User: The target is the toxin YoeB: MRLIFAANAWEDYLYWQKSDRKILNRINTLIKDIQRQPFEGIGKPEPLKHGLSGYWSRRITDEHRMVYKVEDDSILIAQLRYHY

The starting minibinder is: LEEIKEAMKEKFGEEKFKDARKSSDGDDLEIELVGKEDDKELKKMAESAYKELLKIKDNGYKKGKYAYQIDESEDENGNPQKILNIYIDLEKQ

Predicted structure:
């Protein structure tokens, strides 16, 4: 399964890489878990609605969420920082 | 959180237990263990930590989900060791 970062999500990833190693490790673990089972696992996966219909959310921390979309054989990471 | 830390210390020993962290609502838990076990044994330790957390009764949790990650590190003397990071989501009753 391919992993695709939207441009802003890649900037979020780089931000965590330099700013907080524990959060980066959580993000990496969440990504592995999404690849194993996209809609079930850690981080309380839930489907999003409205303008984000088709996207899912997993918890990174109280303040931050991972937003992603699952397509046939790829996972698009749309956001890794803030609570949209 | 102190109850979780004491349970992990009792289960694995203070030498292996490094930290436990939780979200403000208490449902998302992170446990950090260290050791020199191989990856197969570290996987078993992650499962044991998850199961031990389910036994903590005052939270009302019966089940949840977990994932883990193994990283290379060094102890305080510079000797090689591994870090086992365990990420646990508990489901409320």
């Amino acid at each position: 399964m391919r992993l695709i970062f939207a441009a802003n999500a890649w900037e979020d990833y780089l931000y965590w890489q330099k700013s907080d190693r524990k959060i980066l490790n959580r993000i990496n673990t969440l990504i592995k878990d999404i690849q194993r089972q996209p809609f079930e696992g850690i981080g309380k996966p839930e489907p999003l609605k409205h303008g984000l219909s088709g996207y899912w959310s997993r918890r990174i921390t109280d303040e931050h969420r991972m937003v992603y979309k699952v397509e046939d054989d790829s996972i698009l990471i749309a956001q890794l920082r803030y609570h949209y | 959180l102190e109850e979780i830390k004491e349970a992990m210390k009792e289960k694995f020993g203070e030498e292996k237990f490094k930290d436990a962290r939780k979200s403000s609502d208490g449902d998302d838990l992170e446990i950090e263990l260290v050791g020199k076990e191989d990856d197969k044994e570290l996987k078993k330790m992650a499962e044991s930590a998850y199961k031990e957390l389910l036994k903590i009764k005052d939270n009302g949790y019966k089940k949840g989900k977990y994932a883990y990650q193994i990283d290379e590190s060094e102890d305080e003397n510079g000797n090689p060791q591994k870090i086992l990071n365990i990420y646990i989501d508990l489901e409320k009753q």

Expert: The structures and binding effects that follow, however plausible, are computed rather than measured.

User: True or false: the binder mutant D89→E is predicted to bind less tightly than the running best, which is the starting design.

Expert: True, it is predicted to bind less tightly. The swap lengthens an acidic side chain on the binder's fourth strand by one carbon. Neither design can be placed reliably on the target, so no contact explains the loss.

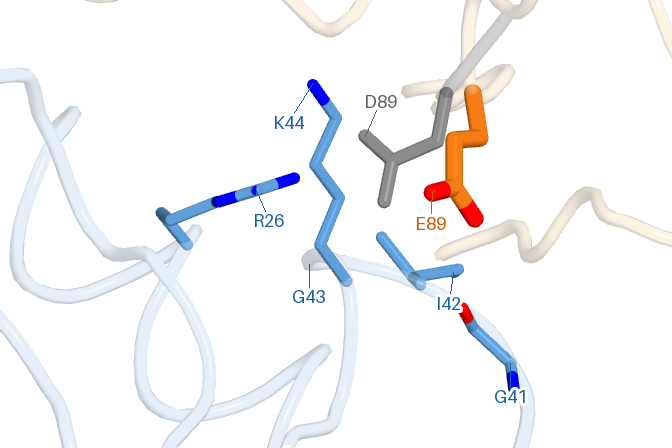
Binder swap D89→E, with the old side chain gray, the new one orange, and target R26, G41, I42, G43 and K44 blue. Here and below, any dashes link polar atoms that lie close in one sampled model; the discussion ignores those that don't recur across predictions.

User: Is the A67→L mutant expected to bind less or more avidly than the running best?

Expert: Less avidly, by prediction. Leucine replaces a small methyl side chain on the binder's third strand. The extra bulk may be hard to accommodate, but with both poses uncertain, that is a guess.

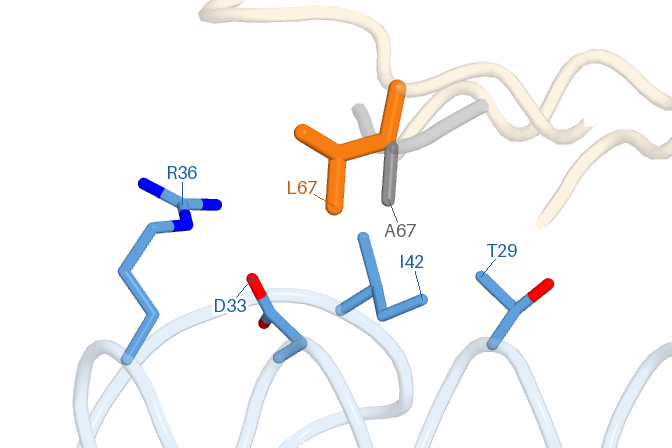
Binder swap A67→L, with target T29, D33, R36 and I42.

User: Is the Y68→R mutant modelled as worse at binding than the running best?

Expert: Yes, it is modelled as worse. An aromatic ring on the third strand gives way to a flexible, positive side chain. The binder's placement remains unsettled, leaving the cause open.

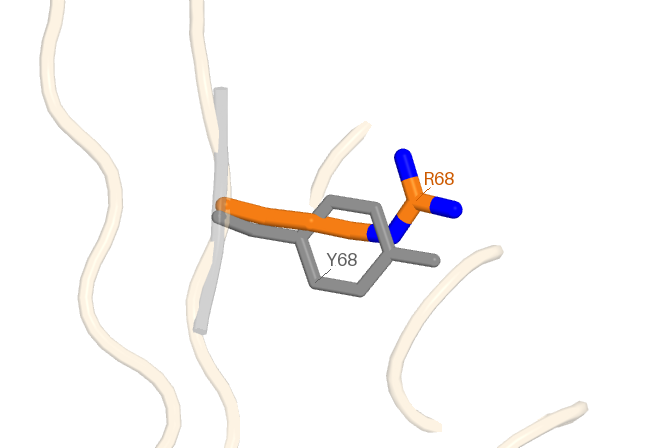
Binder swap Y68→R, with the old binder laid onto the new pose and no target residue near enough to draw.

User: Does the D27→H mutant outperform the running best in predicted binding?

Expert: No, it is predicted to underperform. Histidine removes a negative charge from a binder loop and adds a polar ring. There are no dependable contacts to compare, before or after.

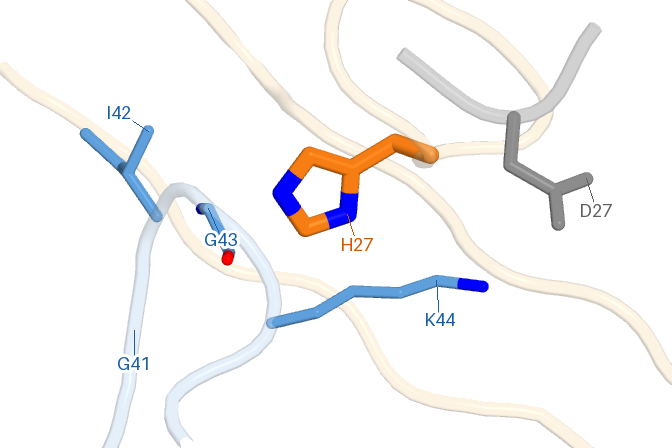
Binder swap D27→H, with target G41, I42, G43 and K44.

User: Would the binder's R21→D mutant be expected to bind more weakly than the running best, or more strongly?

Expert: Probably neither; the predictions are roughly equal. Reversing this charge on the first strand leaves the pose unresolved, and the starting design remains the running best.

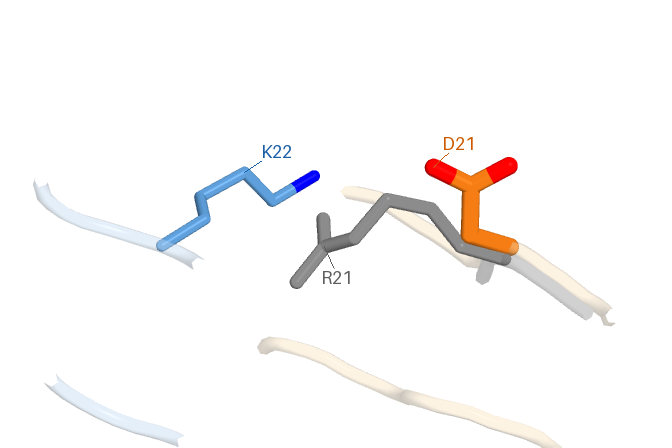
Binder swap R21→D, with target K22.

User: Does D71→E bring about stronger predicted binding than that of the running best?

Expert: Yes, stronger binding is predicted. The binder now takes a well-defined pose, in which E71, on its third strand, forms a salt bridge with target R21 and a hydrogen bond to target N25. Glutamate has aspartate's charge and an extra carbon, so the likely benefit is reaching these residues on the target's helix. This mutant becomes the running best.

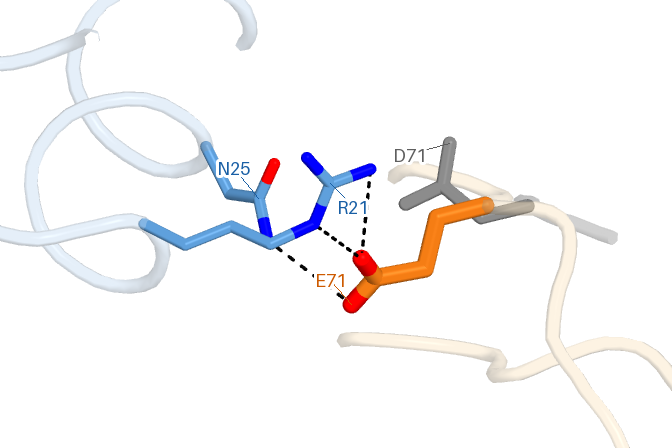
Binder swap D71→E, with target R21 and N25.

User: True or false: the D28→T mutant is computed to bind less tightly than the running best.

Expert: True, its computed binding is far weaker. Binder D28, on the second strand, forms salt bridges with target K44 and R59. Neutral threonine cannot replace them, and the mutant has no reliable placement, which suggests that this charge helps anchor the binder.

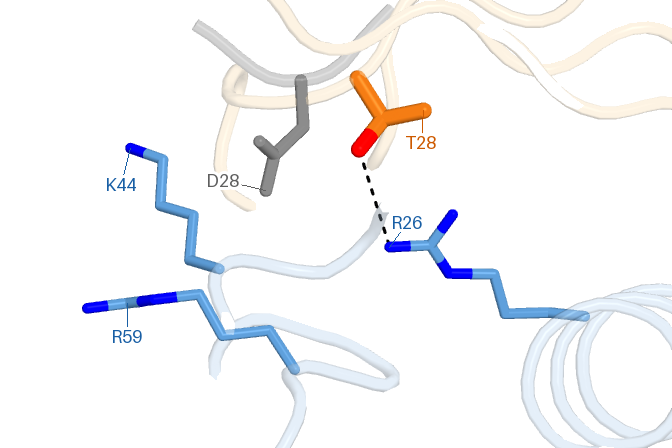
Binder swap D28→T, with target R26, K44 and R59.

User: Tell me whether the Y87→F mutant is predicted to bind less or more avidly than the running best.

Expert: Less avidly, the prediction says. Binder Y87, on the fourth strand, rests against target R26 and T29. Phenylalanine keeps those contacts and adds target N25, while binder D27 and D89 gain salt bridges with target K44 and R26, respectively. These apparent gains do not explain why removing the hydroxyl hurts.

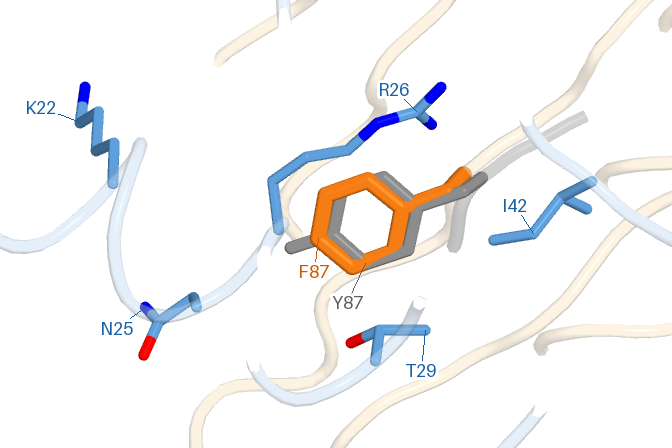
Binder swap Y87→F, with target K22, N25, R26, T29 and I42.

User: Is the S24→P mutant expected to be worse at binding than the running best?

Expert: Yes, it is expected to be far worse. S24, in a binder loop, hydrogen-bonds to target D62 through both backbone and side chain. With proline, the pose becomes uncertain. Proline has neither a backbone NH nor a hydroxyl and restricts the loop's shape, any of which could contribute.

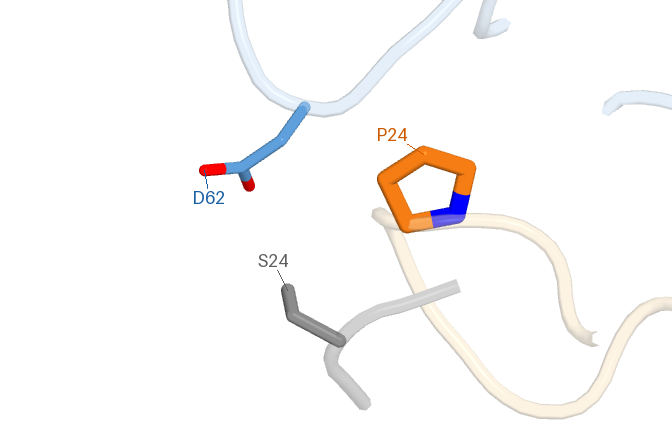
Binder swap S24→P, with target D62.

User: Does the Q69→N mutant outperform the running best in modelled binding?

Expert: Yes, it outperforms in the model. Binder Q69, on the third strand, lies against target N25, whereas the shorter asparagine only grazes target N25 and T29. Binder E71 now settles against N25, so the smaller amide may be making room for its neighbour. Q69→N joins D71→E in the running best.

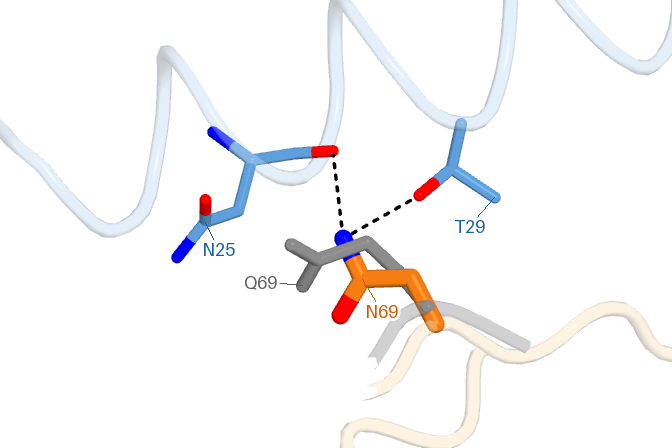
Binder swap Q69→N, with target N25 and T29.

User: On this background, would Y87→F make predicted binding weaker than the running best's, or stronger?

Expert: Weaker, most likely, going by the prediction. Either ring sits against target R26 and T29, so the contacts again offer no explanation. The same result on both backgrounds suggests that tyrosine's hydroxyl is useful here.

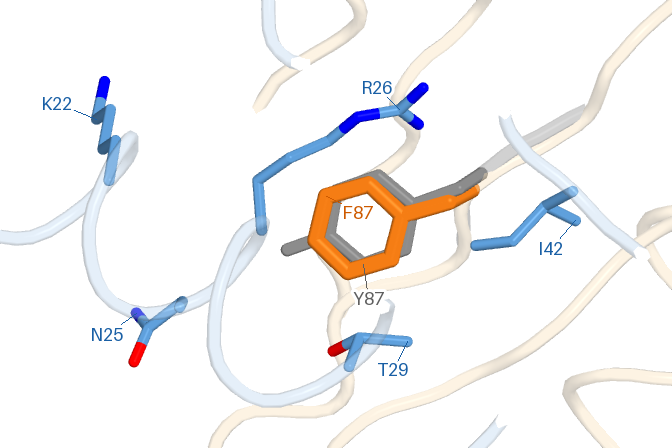
Binder swap Y87→F on the N69 background, with target K22, N25, R26, T29 and I42.

User: Does D27→M bring about stronger computed binding than that of the running best?

Expert: Yes, computed binding is far stronger. In the binder's loop, D27 only brushes target K44, while methionine lies against target R59. The loop's other contacts shift too: binder D25 takes over from S24 in making a backbone hydrogen bond to target D62, and presses against it despite their like charges. Binder D28 loses its salt bridge with target K44.

Methionine's flexible, nonpolar chain plausibly suits the hydrocarbon stretch of arginine. Removing the charge may not be enough, since histidine fares worse here, albeit in the starting design. D27→M is carried forward.

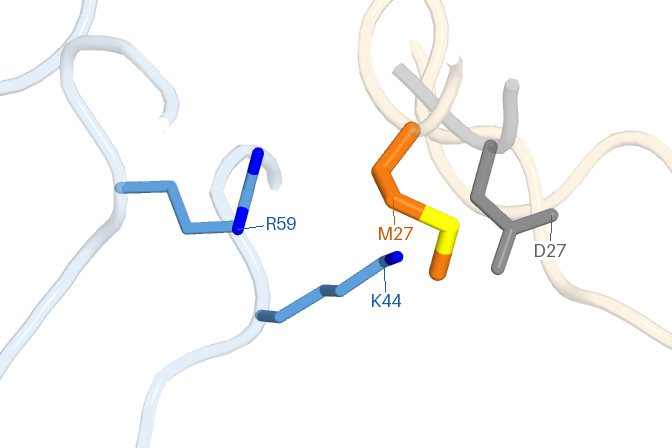
Binder swap D27→M, with target K44 and R59.

User: True or false: the K65→H mutant is predicted to bind less tightly than the running best.

Expert: True, and the predicted loss is large. Binder K65, on the third strand, leans on target G41. Histidine touches more of that target loop, meeting E40, G41 and I42 and hydrogen-bonding to E40. However, binder M27 moves from target R59 to K44, and binder D25 loses its packing and backbone bond with target D62, a bond that S24 regains. The local gains may come at the expense of a better arrangement elsewhere.

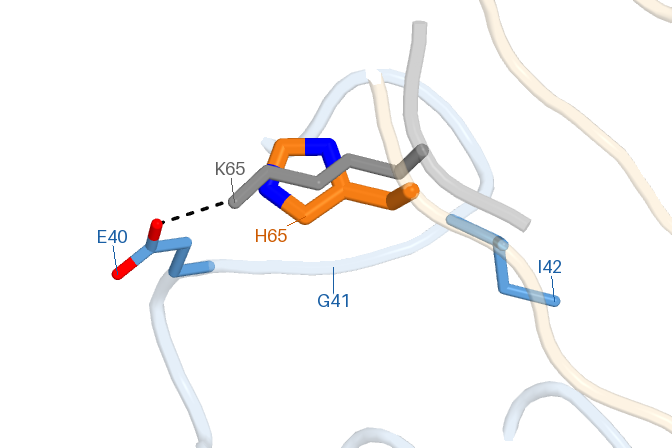
Binder swap K65→H, with target E40, G41 and I42.

User: Is the D25→N mutant modelled to bind less or more avidly than the running best?

Expert: Far less avidly, as modelled. Binder D25 forms a salt bridge with target R59 besides its contacts with target D62, and asparagine scarcely reaches either. Binder M27 also leaves target R59 for K44, binder D28 loses its bridge to target R26, and binder Y87 parts from target I42. Asparagine is about the size of aspartate, so the missing charge is the likely cause.

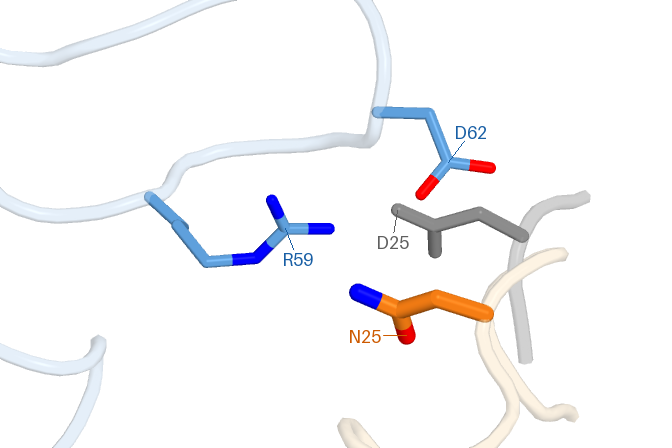
Binder swap D25→N, with target R59 and D62.

User: Is the D89→T mutant worse than the running best in predicted binding?

Expert: Yes, it is predicted to be much worse. Binder D89 nestles against target I42 and K44 and hydrogen-bonds to the backbone of target G43. Threonine keeps no consistent target contact, and the binder sits differently. Since glutamate also loses ground in the starting design, this target loop seems to favor aspartate's short reach together with its carboxylate.

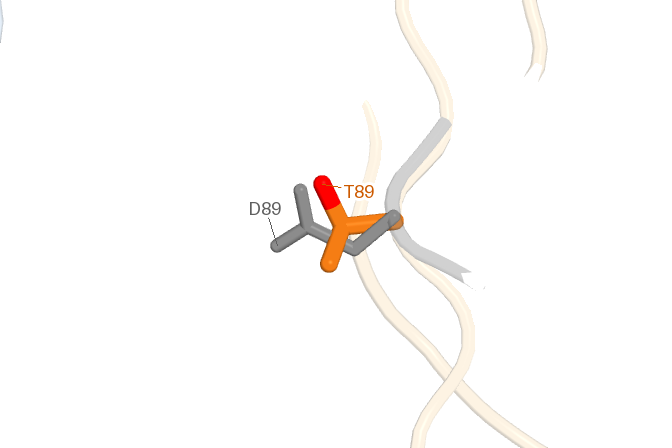
Binder swap D89→T, with the old binder laid onto the new pose and no target residue near enough to draw.

User: Is the N69→L mutant expected to outperform the running best at binding?

Expert: No, it is expected to underperform by a wide margin. Binder N69 makes only glancing contact with target N25 and T29, yet leucine leaves the pose unresolved. With glutamine also behind asparagine, a compact polar side chain appears to fit best beside this helix.

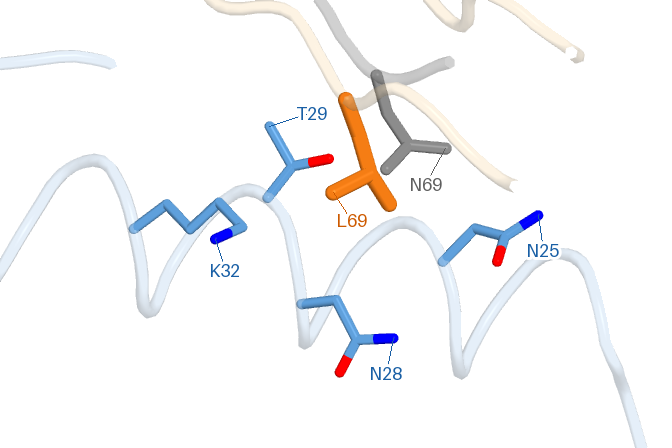
Binder swap N69→L, with target N25, N28, T29 and K32.

User: Would the D25→Y mutant be predicted to bind more weakly than the running best, or more strongly?

Expert: Far more weakly, on the prediction. Tyrosine cannot reproduce binder D25's salt bridge with target R59, and no trustworthy pose emerges. The ring may crowd the loop, though the asparagine mutant suggests that losing the charge is damaging enough.

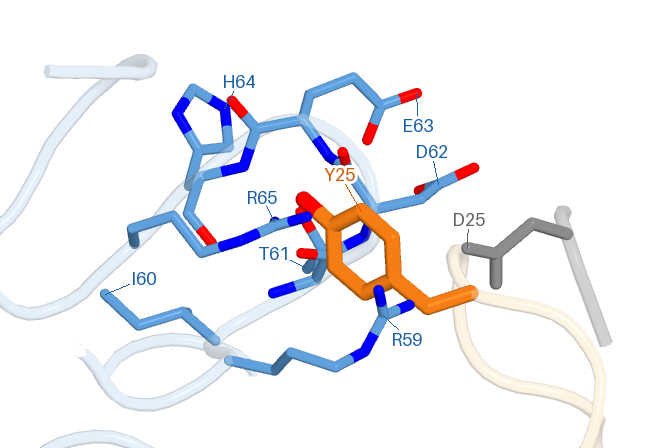
Binder swap D25→Y laid onto the earlier design's pose, with target residues including R59, T61 and D62.

User: Does D25→R bring about stronger modelled binding than that of the running best?

Expert: No, modelled binding weakens greatly. Arginine could in principle pair with target D62, but it replaces the acidic partner of target R59 with a like charge, and the binder can no longer be placed reliably. All the swaps here suggest that attraction to R59 matters more than repulsion from D62.

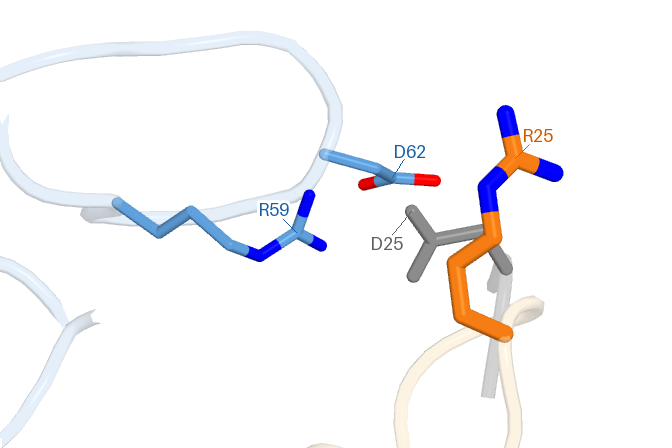
Binder swap D25→R laid onto the earlier design's pose, with target R59 and D62.

User: Which design is best overall?

Expert: The design carrying D71→E, Q69→N and D27→M, which is predicted to bind far better than the start, through a confidently modelled interface: LEEIKEAMKEKFGEEKFKDARKSSDGMDLEIELVGKEDDKELKKMAESAYKELLKIKDNGYKKGKYAYNIEESEDENGNPQKILNIYIDLEKQ

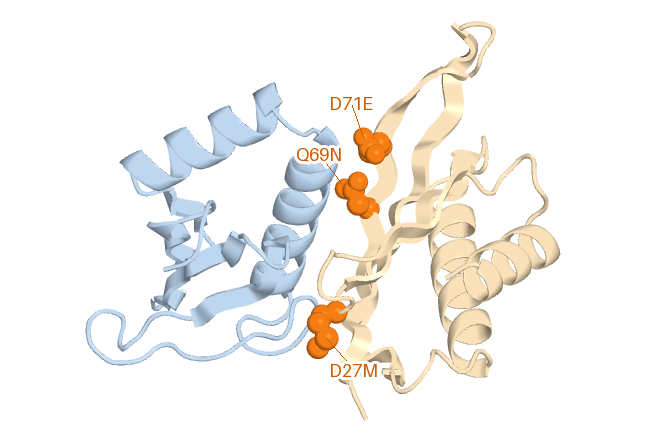
The whole final complex, with the target pale blue, the binder pale orange, and the changed side chains M27, N69 and E71 as orange spheres.

User: What does this target want from a binder?

Expert: The predictions favor acidic side chains placed to meet the target's arginines: binder D25 with R59, D28 with R26 and R59, and the longer E71 with target R21 and nearby N25. They also favor close packing, with flexible binder M27 on target R59, aromatic Y87 across target R26, T29 and I42, and small A67 on target I42.

Along the target's G41 to K44 loop, binder K65 meets G41, the short acid D89 bonds to the G43 backbone, and binder L90 makes a backbone hydrogen bond to K44. Small polar residues are preferred at binder 24, where serine bonds to target D62, and at binder 69, where asparagine sits lightly beside the helix.

The predictions argue against removing the charge at binder 25, 28 or 89, lengthening D89, or dropping the hydroxyl of Y87. They likewise disfavor proline at 24, histidine at 27 or 65, arginine at 68, and leucine at 67 or 69.